The target is an exosome protein from Candidatus Woesearchaeota.

Target sequence: MLEEMKLHNVEIRVFCKPEDNLEKVKNGLLSLVPFDLSKEKIRLNQKNTFGFNEKKIVILSIKLDKQRHVNQFLEKLCNDLTQEQKELIKKQAESRLDNEMLFYLRFDKNKLINETRLWLTDKGDCYHIKLSIASFPRTREKALECVRSIF

Starting minibinder sequence: QKASHLPLAKQIEEFEKSQGIDSPELKQLIAKLKSSTTRAEAKKNLRDIKRALKEWVESKNSSPTTTYAEKYKRQSPFDLLEAIINYFINSDQ

Co-folded model of the target and the binder:
């Protein structure tokens, strides 16, 4: 059976403010993937932005660019979303897809950290997911078809 | 002697450029920040910059033609920049 590529890659990101608990924020990020980053040789990128007196704003990110990891991530994401959330994402697909065929999802920080629960949000302080949509031909119409086939 | 506000002024300029902000008010506020000689003066100018940036972001996000993708590209970098500004303002050093 042939398996069609749906995504070129996935990038997930969150920032940790000085008042946040870094380990909790990091664990929320790790909860989005169904594998051990170390065993899969995937880098958890950690960037310090501005620091003062040992307190810093930290950006945590993971990029998945191997199809095995992308497919495992996508399977978990679709399993963790409710049917209502999937329908909402599809209803909003036109607005979430940009001109570079990148598709954006954001999940509430507190809900993921404290309740292990996906909750769609418009906030910028969130778990940010960027999906690079693979479509052939590379057109907006085909990319939207791809998004609707994912969710 | 302590943490300088000049790297933060550069980050604000990078945000301005990346978002295509064309605001004489913001340019004037950035200039005042760069010329600040005390931490208290820098903090005051940063509060004014934060207000101006927040108002700009809210105005763009309220547009009926803005998409979710556009909001995300704008809001996420702004929330990070705001957190950095707040960290500087609230620090004693």
């Amino acid at each position: 059976m042939l398996e069609e590529m749906k995504l070129h890659n996935v990038e997930i990101r969150v920032f940790c403010k000085p008042e946040d608990n870094l380990e909790k924020v990091k664990n929320g990020l790790l909860s989005l993937v169904p594998f051990d980053l170390s065993k899969e040789k995937i880098r958890l990128n950690q960037k310090n932005t501005f620091g003062f007196n040992e307190k810093k704003i930290v950006i945590l990110s993971i990029k998945l660019d191997k199809q095995r990891h992308v497919n495992q991530f996508l399977e978990k994401l679709c399993n963790d979303l409710t049917q209502e959330q999937k329908e909402l994402i599809k209803k909003q697909a036109e607005s979430r897809l940009d001109n570079e065929m990148l598709f954006y999802l954001r999940f509430d920080k507190n809900k993921l950290i404290n309740e292990t629960r996906l909750w769609l949000t418009d906030k910028g302080d969130c778990y940010h997911i960027k999906l690079s949509i693979a479509s052939f031909p590379r057109t907006r119409e085909k990319a939207l078809e791809c998004v609707r086939s994912i969710f | 002697q302590k943490a300088s506000h000049l790297p933060l002024a550069k980050q604000i300029e990078e945000f301005e450029k990346s978002q295509g902000i064309d605001s004489p008010e913001l340019k004037q506020l950035i200039a005042k920040l760069k010329s600040s000689t005390t931490r208290a003066e820098a903090k005051k100018n940063l509060r004014d910059i934060k207000r101006a940036l927040k108002e700009w972001v809210e105005s763009k996000n309220s547009s009926p033609t803005t998409t979710y993708a556009e909001k995300y590209k704008r809001q996420s970098p702004f929330d990070l920049l705001e957190a950095i500004i707040n960290y500087f303002i609230n620090s004693d050093q």

All structures and binding outcomes here are computed predictions, not measurements.

## Round 1: D92E

Q: The binder's loop residue Asp92 only grazes target Phe52. Does D92E undermine what the starting design does well?

A: No, it is predicted to keep pace. The longer glutamate finds no lasting partner on the target, and the starting design remains the parent sequence.

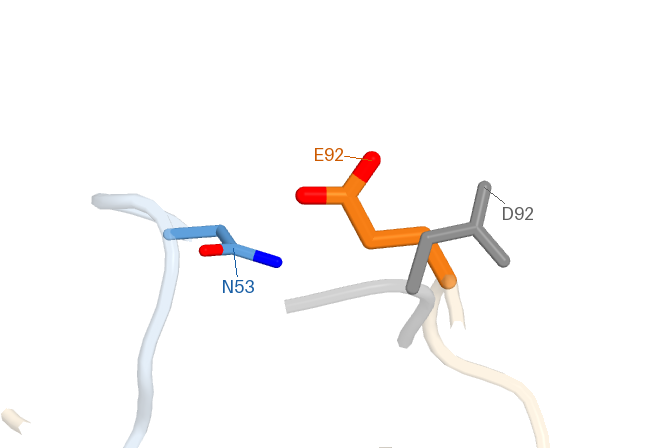
D92E near target Asn53, with the old side chain gray, the new one orange and the target's residues blue. In every panel, a dashed line is a polar contact in that particular model; the text follows the consensus of the predictions, so the two can differ.

## Round 2: Q93Y

Q: Gln93, at the binder's tail, rests against target Asn53. Does Q93Y improve binding?

A: No, predicted binding stays about the same. Tyr93 makes no stable contact, binder Ala3 leaves target Phe52, and binder Tyr87 loses its hydrogen bond to that residue's backbone. These contacts seem to matter little, and the parent sequence stands.

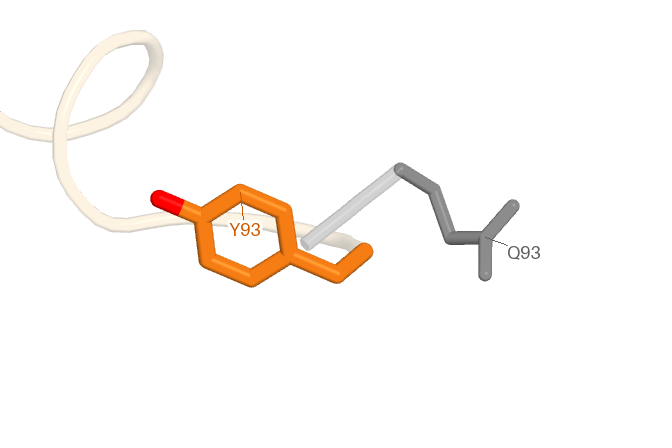
Q93Y, with the old binder laid onto the new pose and no target residue near enough to draw.

## Round 3: Y68L

Q: Tyr68, in the binder's fourth helix, lies against target Gln92, Ser95, Arg96 and Asp122, and hydrogen-bonds to Gln92. Is Y68L likely to reinforce the interaction?

A: Yes, the predicted gain is large, and Y68L enters the parent sequence. Leu68 still packs against target Gln92, Ser95 and Arg96 and keeps the backbone hydrogen bonds to Ser95, but gives up the Gln92 bond and the Asp122 contact. Binder Tyr72 now touches and hydrogen-bonds to target Asp122, so the smaller leucine may clear the way for a better pairing.

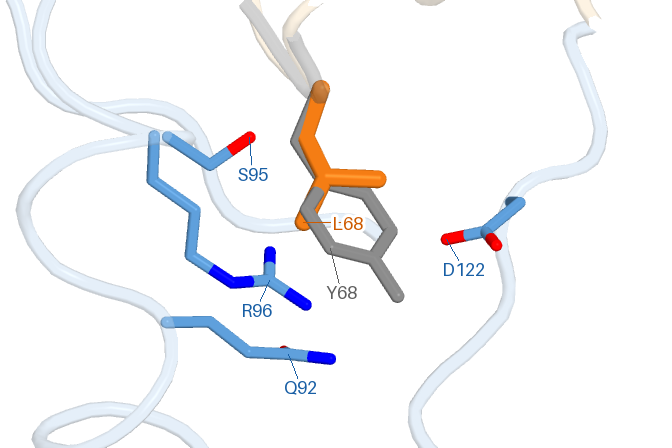
Y68L with target Gln92, Ser95, Arg96 and Asp122.

## Round 4: R39A

Q: Arg39, in the binder's third helix, brushes target Phe52. Is R39A affinity-enhancing, affinity-reducing or neutral?

A: Neutral, as modelled, and it is not kept. Ala39 has no persistent target contact, which suggests that the long arginine adds little to the interface.

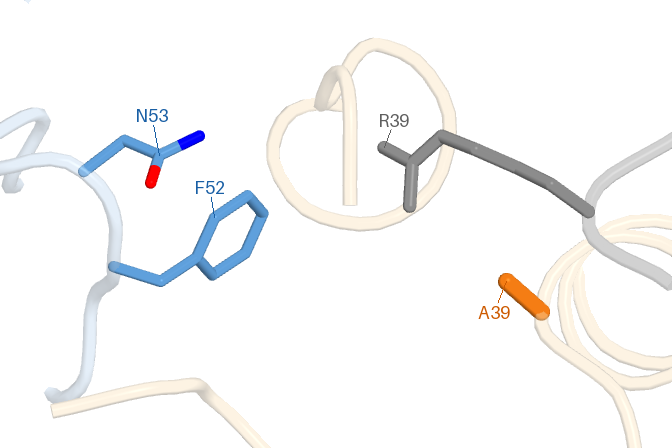
R39A with target Phe52 and Asn53.

## Round 5: S76R

Q: Ser76, in the binder's fourth helix, lightly touches target Phe15, Arg106 and Gly124. Would S76R hurt binding?

A: No, it is predicted to be essentially neutral, so serine stays. Arg76 reaches target Phe15 and His128 but brings its positive charge close to target Arg13, while binder Lys73 stops packing against target Asp98. Repulsion may cancel the benefit of the added packing.

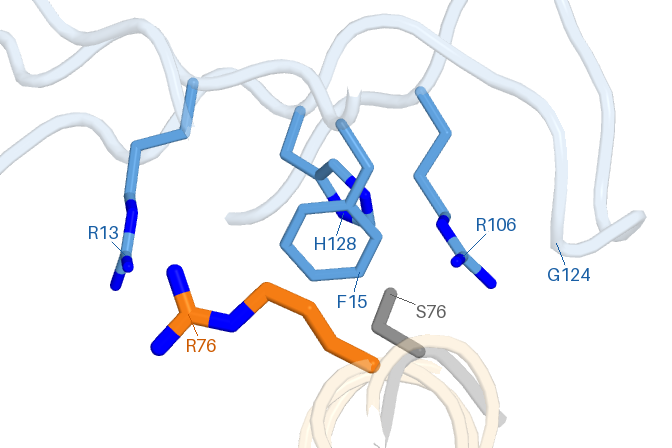
S76R with target Arg13, Phe15, Arg106, Gly124 and His128.

## Round 6: K71R

Q: Binder Lys71, on the same helix, makes glancing contact with target Asp122. How does K71R affect the favorability of binding?

A: It is computed to be about unchanged. Arg71 forms a salt bridge with Asp122, but exchanging one positive side chain for another apparently adds little. The parent sequence keeps lysine.

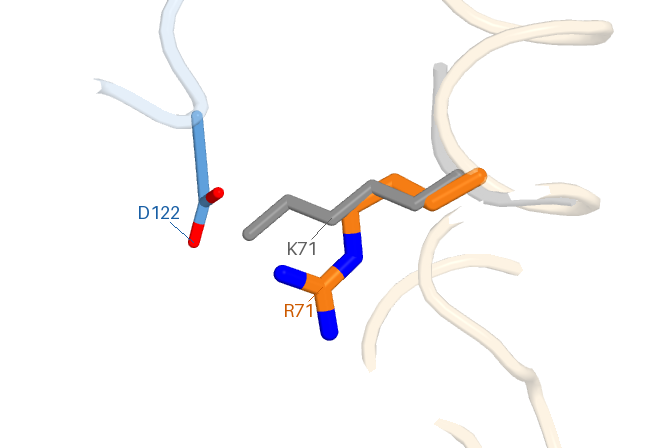
K71R with target Asp122.

## Round 7: Y72R

Q: Tyr72, in the binder's fourth helix, packs against target Tyr104, Arg106 and Asp122, hydrogen-bonding to Asp122 and, through its backbone, to Arg106. Does Y72R undermine the parent sequence?

A: Yes, predicted binding is far worse, and the substitution is dropped. The variant cannot be placed reliably on the target, so its contacts are unknown. Losing the aromatic ring and bringing a positive charge toward target Arg106 are plausible causes.

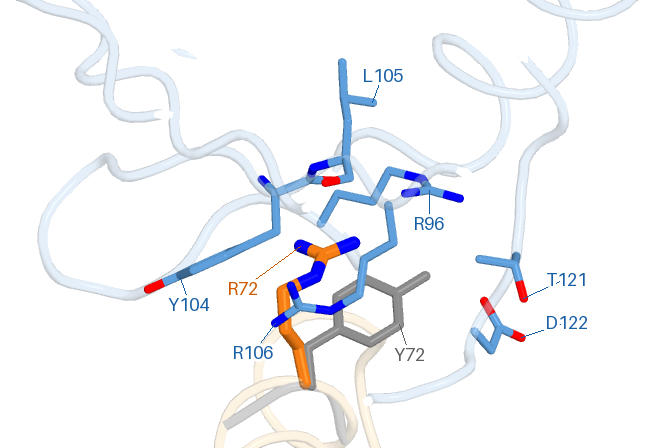
Y72R laid onto the earlier design's pose, with target Arg96, Tyr104, Leu105, Arg106, Thr121 and Asp122.

## Round 8: Q93I

Q: The binder's terminal Gln93 now only skims target Asn53. Does Q93I make it bind better?

A: No, modelled binding holds level, and glutamine stays. Like tyrosine before it, isoleucine settles on nothing in the target, perhaps because the chain end is too mobile to hold a hydrophobic contact.

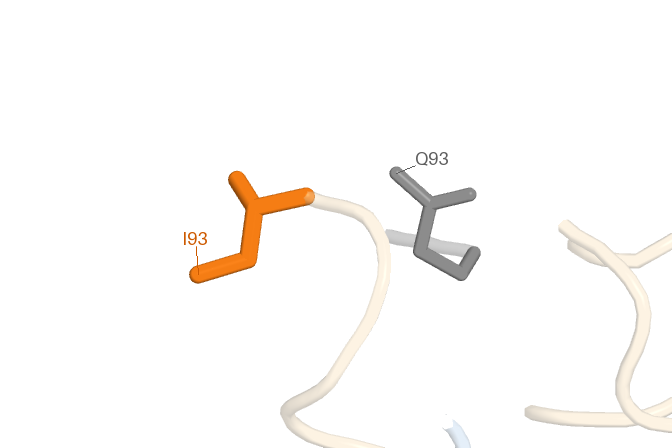
Q93I, with the old binder laid onto the new pose and no target residue within drawing range.

## Round 9: L80F

Q: Leu80, in the binder's fourth helix, sits against target Phe15 and Ile57. Is L80F likely to strengthen the interaction?

A: No, it is expected to leave it as is. Phe80 keeps both contacts and adds target Thr49 and Ile59, while binder Tyr87 gains a hydrogen bond to the backbone of target Lys55. Leucine, which is retained, may already cover this hydrophobic patch well enough.

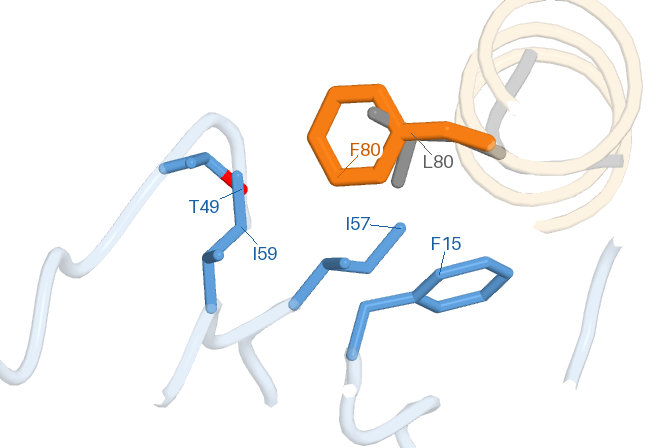
L80F with target Phe15, Thr49, Ile57 and Ile59.

## Round 10: A83H

Q: Binder Ala83, a helical turn further on, touches target Lys17. Does A83H count as raising affinity, lowering it or neither?

A: Neither, by prediction, and it is not carried forward. His83 packs against target Lys17 and Ile57, both it and binder Tyr87 hydrogen-bond to target Glu19, and binder Ser76 meets target Phe15. The new polar bonds may only repay the cost of displacing water.

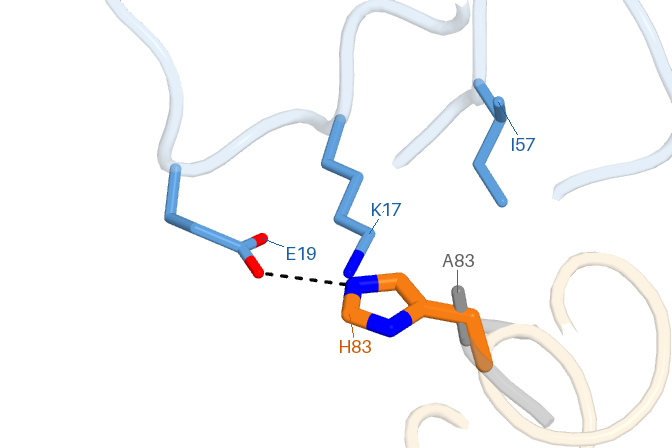
A83H with target Lys17, Glu19 and Ile57.

## Round 11: I84K

Q: Ile84, in the binder's fourth helix, contacts target Phe50 and Ile57. Would binding suffer with I84K?

A: No, the substitution is predicted to help, and it joins the parent sequence. Lys84 keeps both contacts, packs against target Thr49 and hydrogen-bonds to its backbone. Binder Leu8 and Tyr87 also gain contact with target Phe50. Lysine probably suits this spot because its carbon chain covers hydrophobic surface while its amine reaches a backbone carbonyl.

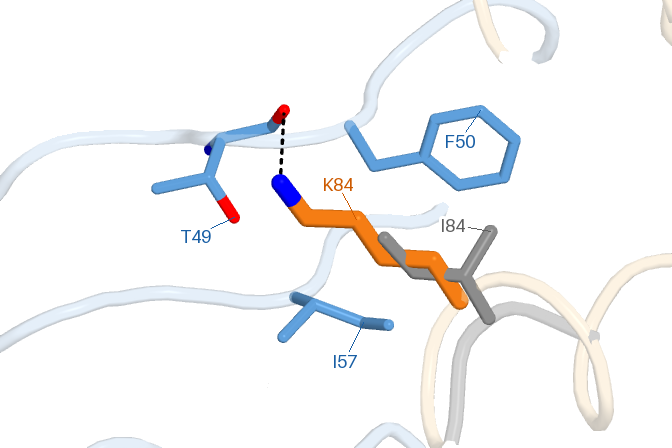
I84K with target Thr49, Phe50 and Ile57.

## Round 12: Y87V

Q: Tyr87, late in the binder's fourth helix, lies against target Pro18, Phe50 and Phe52. What does Y87V do to the favorability of binding?

A: It goes up in the prediction, and the parent sequence takes on Y87V. Val87 keeps those partners and adds target Ile57, which binder Ala83 now touches too, although binder Asp79 loses a hydrogen bond to the backbone of target Asp125. The compact valine may let the helix sit closer to the hydrophobic patch.

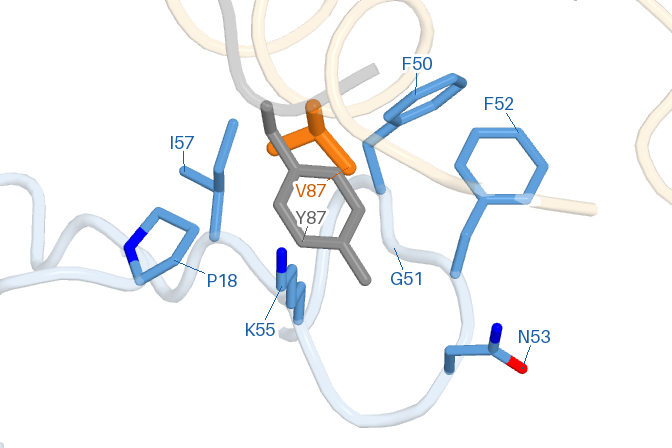
Y87V with target Pro18, Phe50, Gly51, Phe52, Asn53, Lys55 and Ile57.

## Round 13: Q1G

Q: Gln1, in the binder's opening loop, has no regular contact with the target. Does Q1G set the parent sequence back?

A: No, it is predicted to keep pace, and it is not adopted. Glycine is equally unengaged, and binder Ala3 loses its contact with target Phe52, again at no apparent cost.

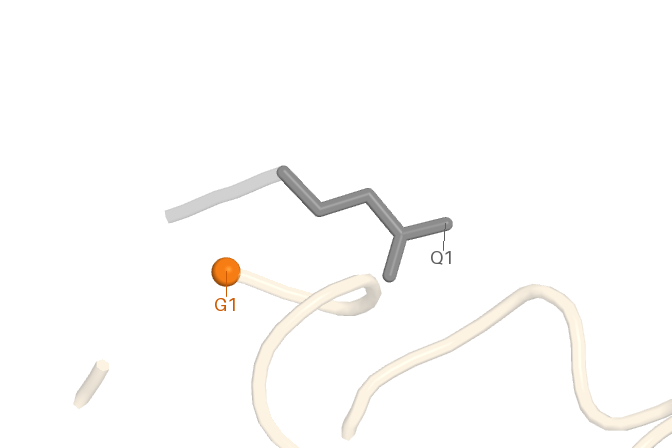
Q1G, with the old binder laid onto the new pose and no target residue close enough to show.

## Round 14: A83V

Q: Ala83, in the binder's fourth helix, now meets both Lys17 and Ile57 of the target. Does A83V improve binding?

A: No, the variant is predicted to bind worse, so alanine stays. Val83 adds contact with target Phe15, while binder Asp79 gains a hydrogen bond to the backbone of target Gly124 and moves clear of the like-charged target Asp125. These contacts do not explain the loss. Size alone is a doubtful cause, since histidine is tolerated in an earlier parent sequence, but valine's branching near the backbone may fit poorly here.

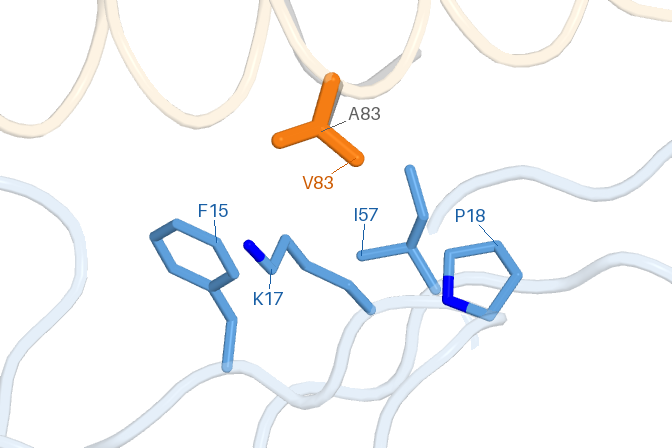
A83V with target Phe15, Lys17, Pro18 and Ile57.

## Round 15: D79E

Q: Asp79, in the binder's fourth helix, forms a salt bridge with target Lys17 and lies against target Gly124 and Asp125. Is D79E likely to reinforce the interaction?

A: No, predicted binding is much the same, and aspartate is retained. Glu79 keeps the salt bridge, reaches target Phe15 and hydrogen-bonds to the backbone of target Asp125, yet remains near that residue's negative charge. Binder Gln75, Leu80 and Val87 gain contacts with target Arg106, Ile59 and Lys55 respectively, while binder Lys71 loses a salt bridge to target Asp122. The gains and losses may balance.

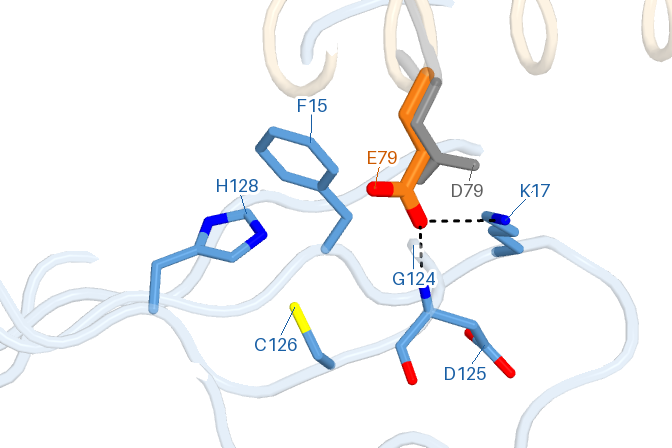
D79E with target Phe15, Lys17, Gly124, Asp125, Cys126 and His128.

## The final design

The best design carries Y68L, I84K and Y87V. It has a confidently modelled interface and is predicted to bind far better than the starting design.

Final sequence: QKASHLPLAKQIEEFEKSQGIDSPELKQLIAKLKSSTTRAEAKKNLRDIKRALKEWVESKNSSPTTTLAEKYKRQSPFDLLEAKINVFINSDQ

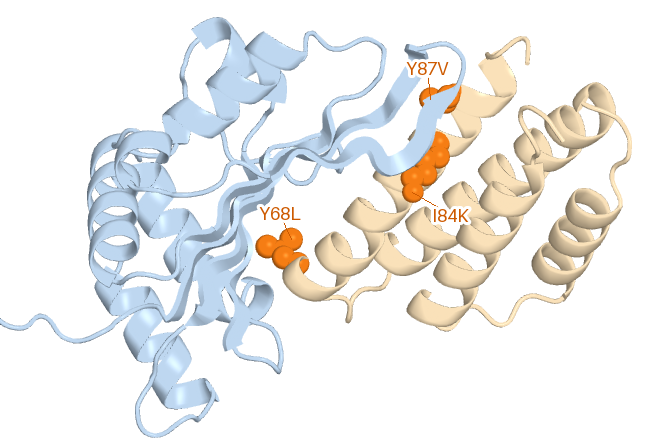
The whole final complex, with the target pale blue, the binder pale orange and the side chains from Y68L, I84K and Y87V as orange spheres.

## What this target wants

The predictions favor an interface carried by the binder's fourth helix. At one end, they favor leucine at 68 against target Gln92, Ser95 and Arg96, and tyrosine at 72 against target Tyr104, Arg106 and Asp122. Nearby, binder Leu68 and Ala69 make backbone hydrogen bonds to target Ser95, while binder Lys71 and Lys73 pair with target Asp122 and Asp98.

Further along, the target's Phe15, Pro18, Phe50, Phe52 and Ile57 form a hydrophobic surface. Here the predictions favor a binder with leucine or phenylalanine at 80, a small alanine at 83, a long, polar-tipped lysine at 84 and a compact valine at 87. Either acidic residue at 79 can pair with target Lys17.

They argue against arginine at 72 and valine at 83, and show no gain from the substitutions tried at the chain ends. Extra contacts from larger side chains often leave predicted binding unchanged, whereas the favored substitutions all help other binder residues meet the target.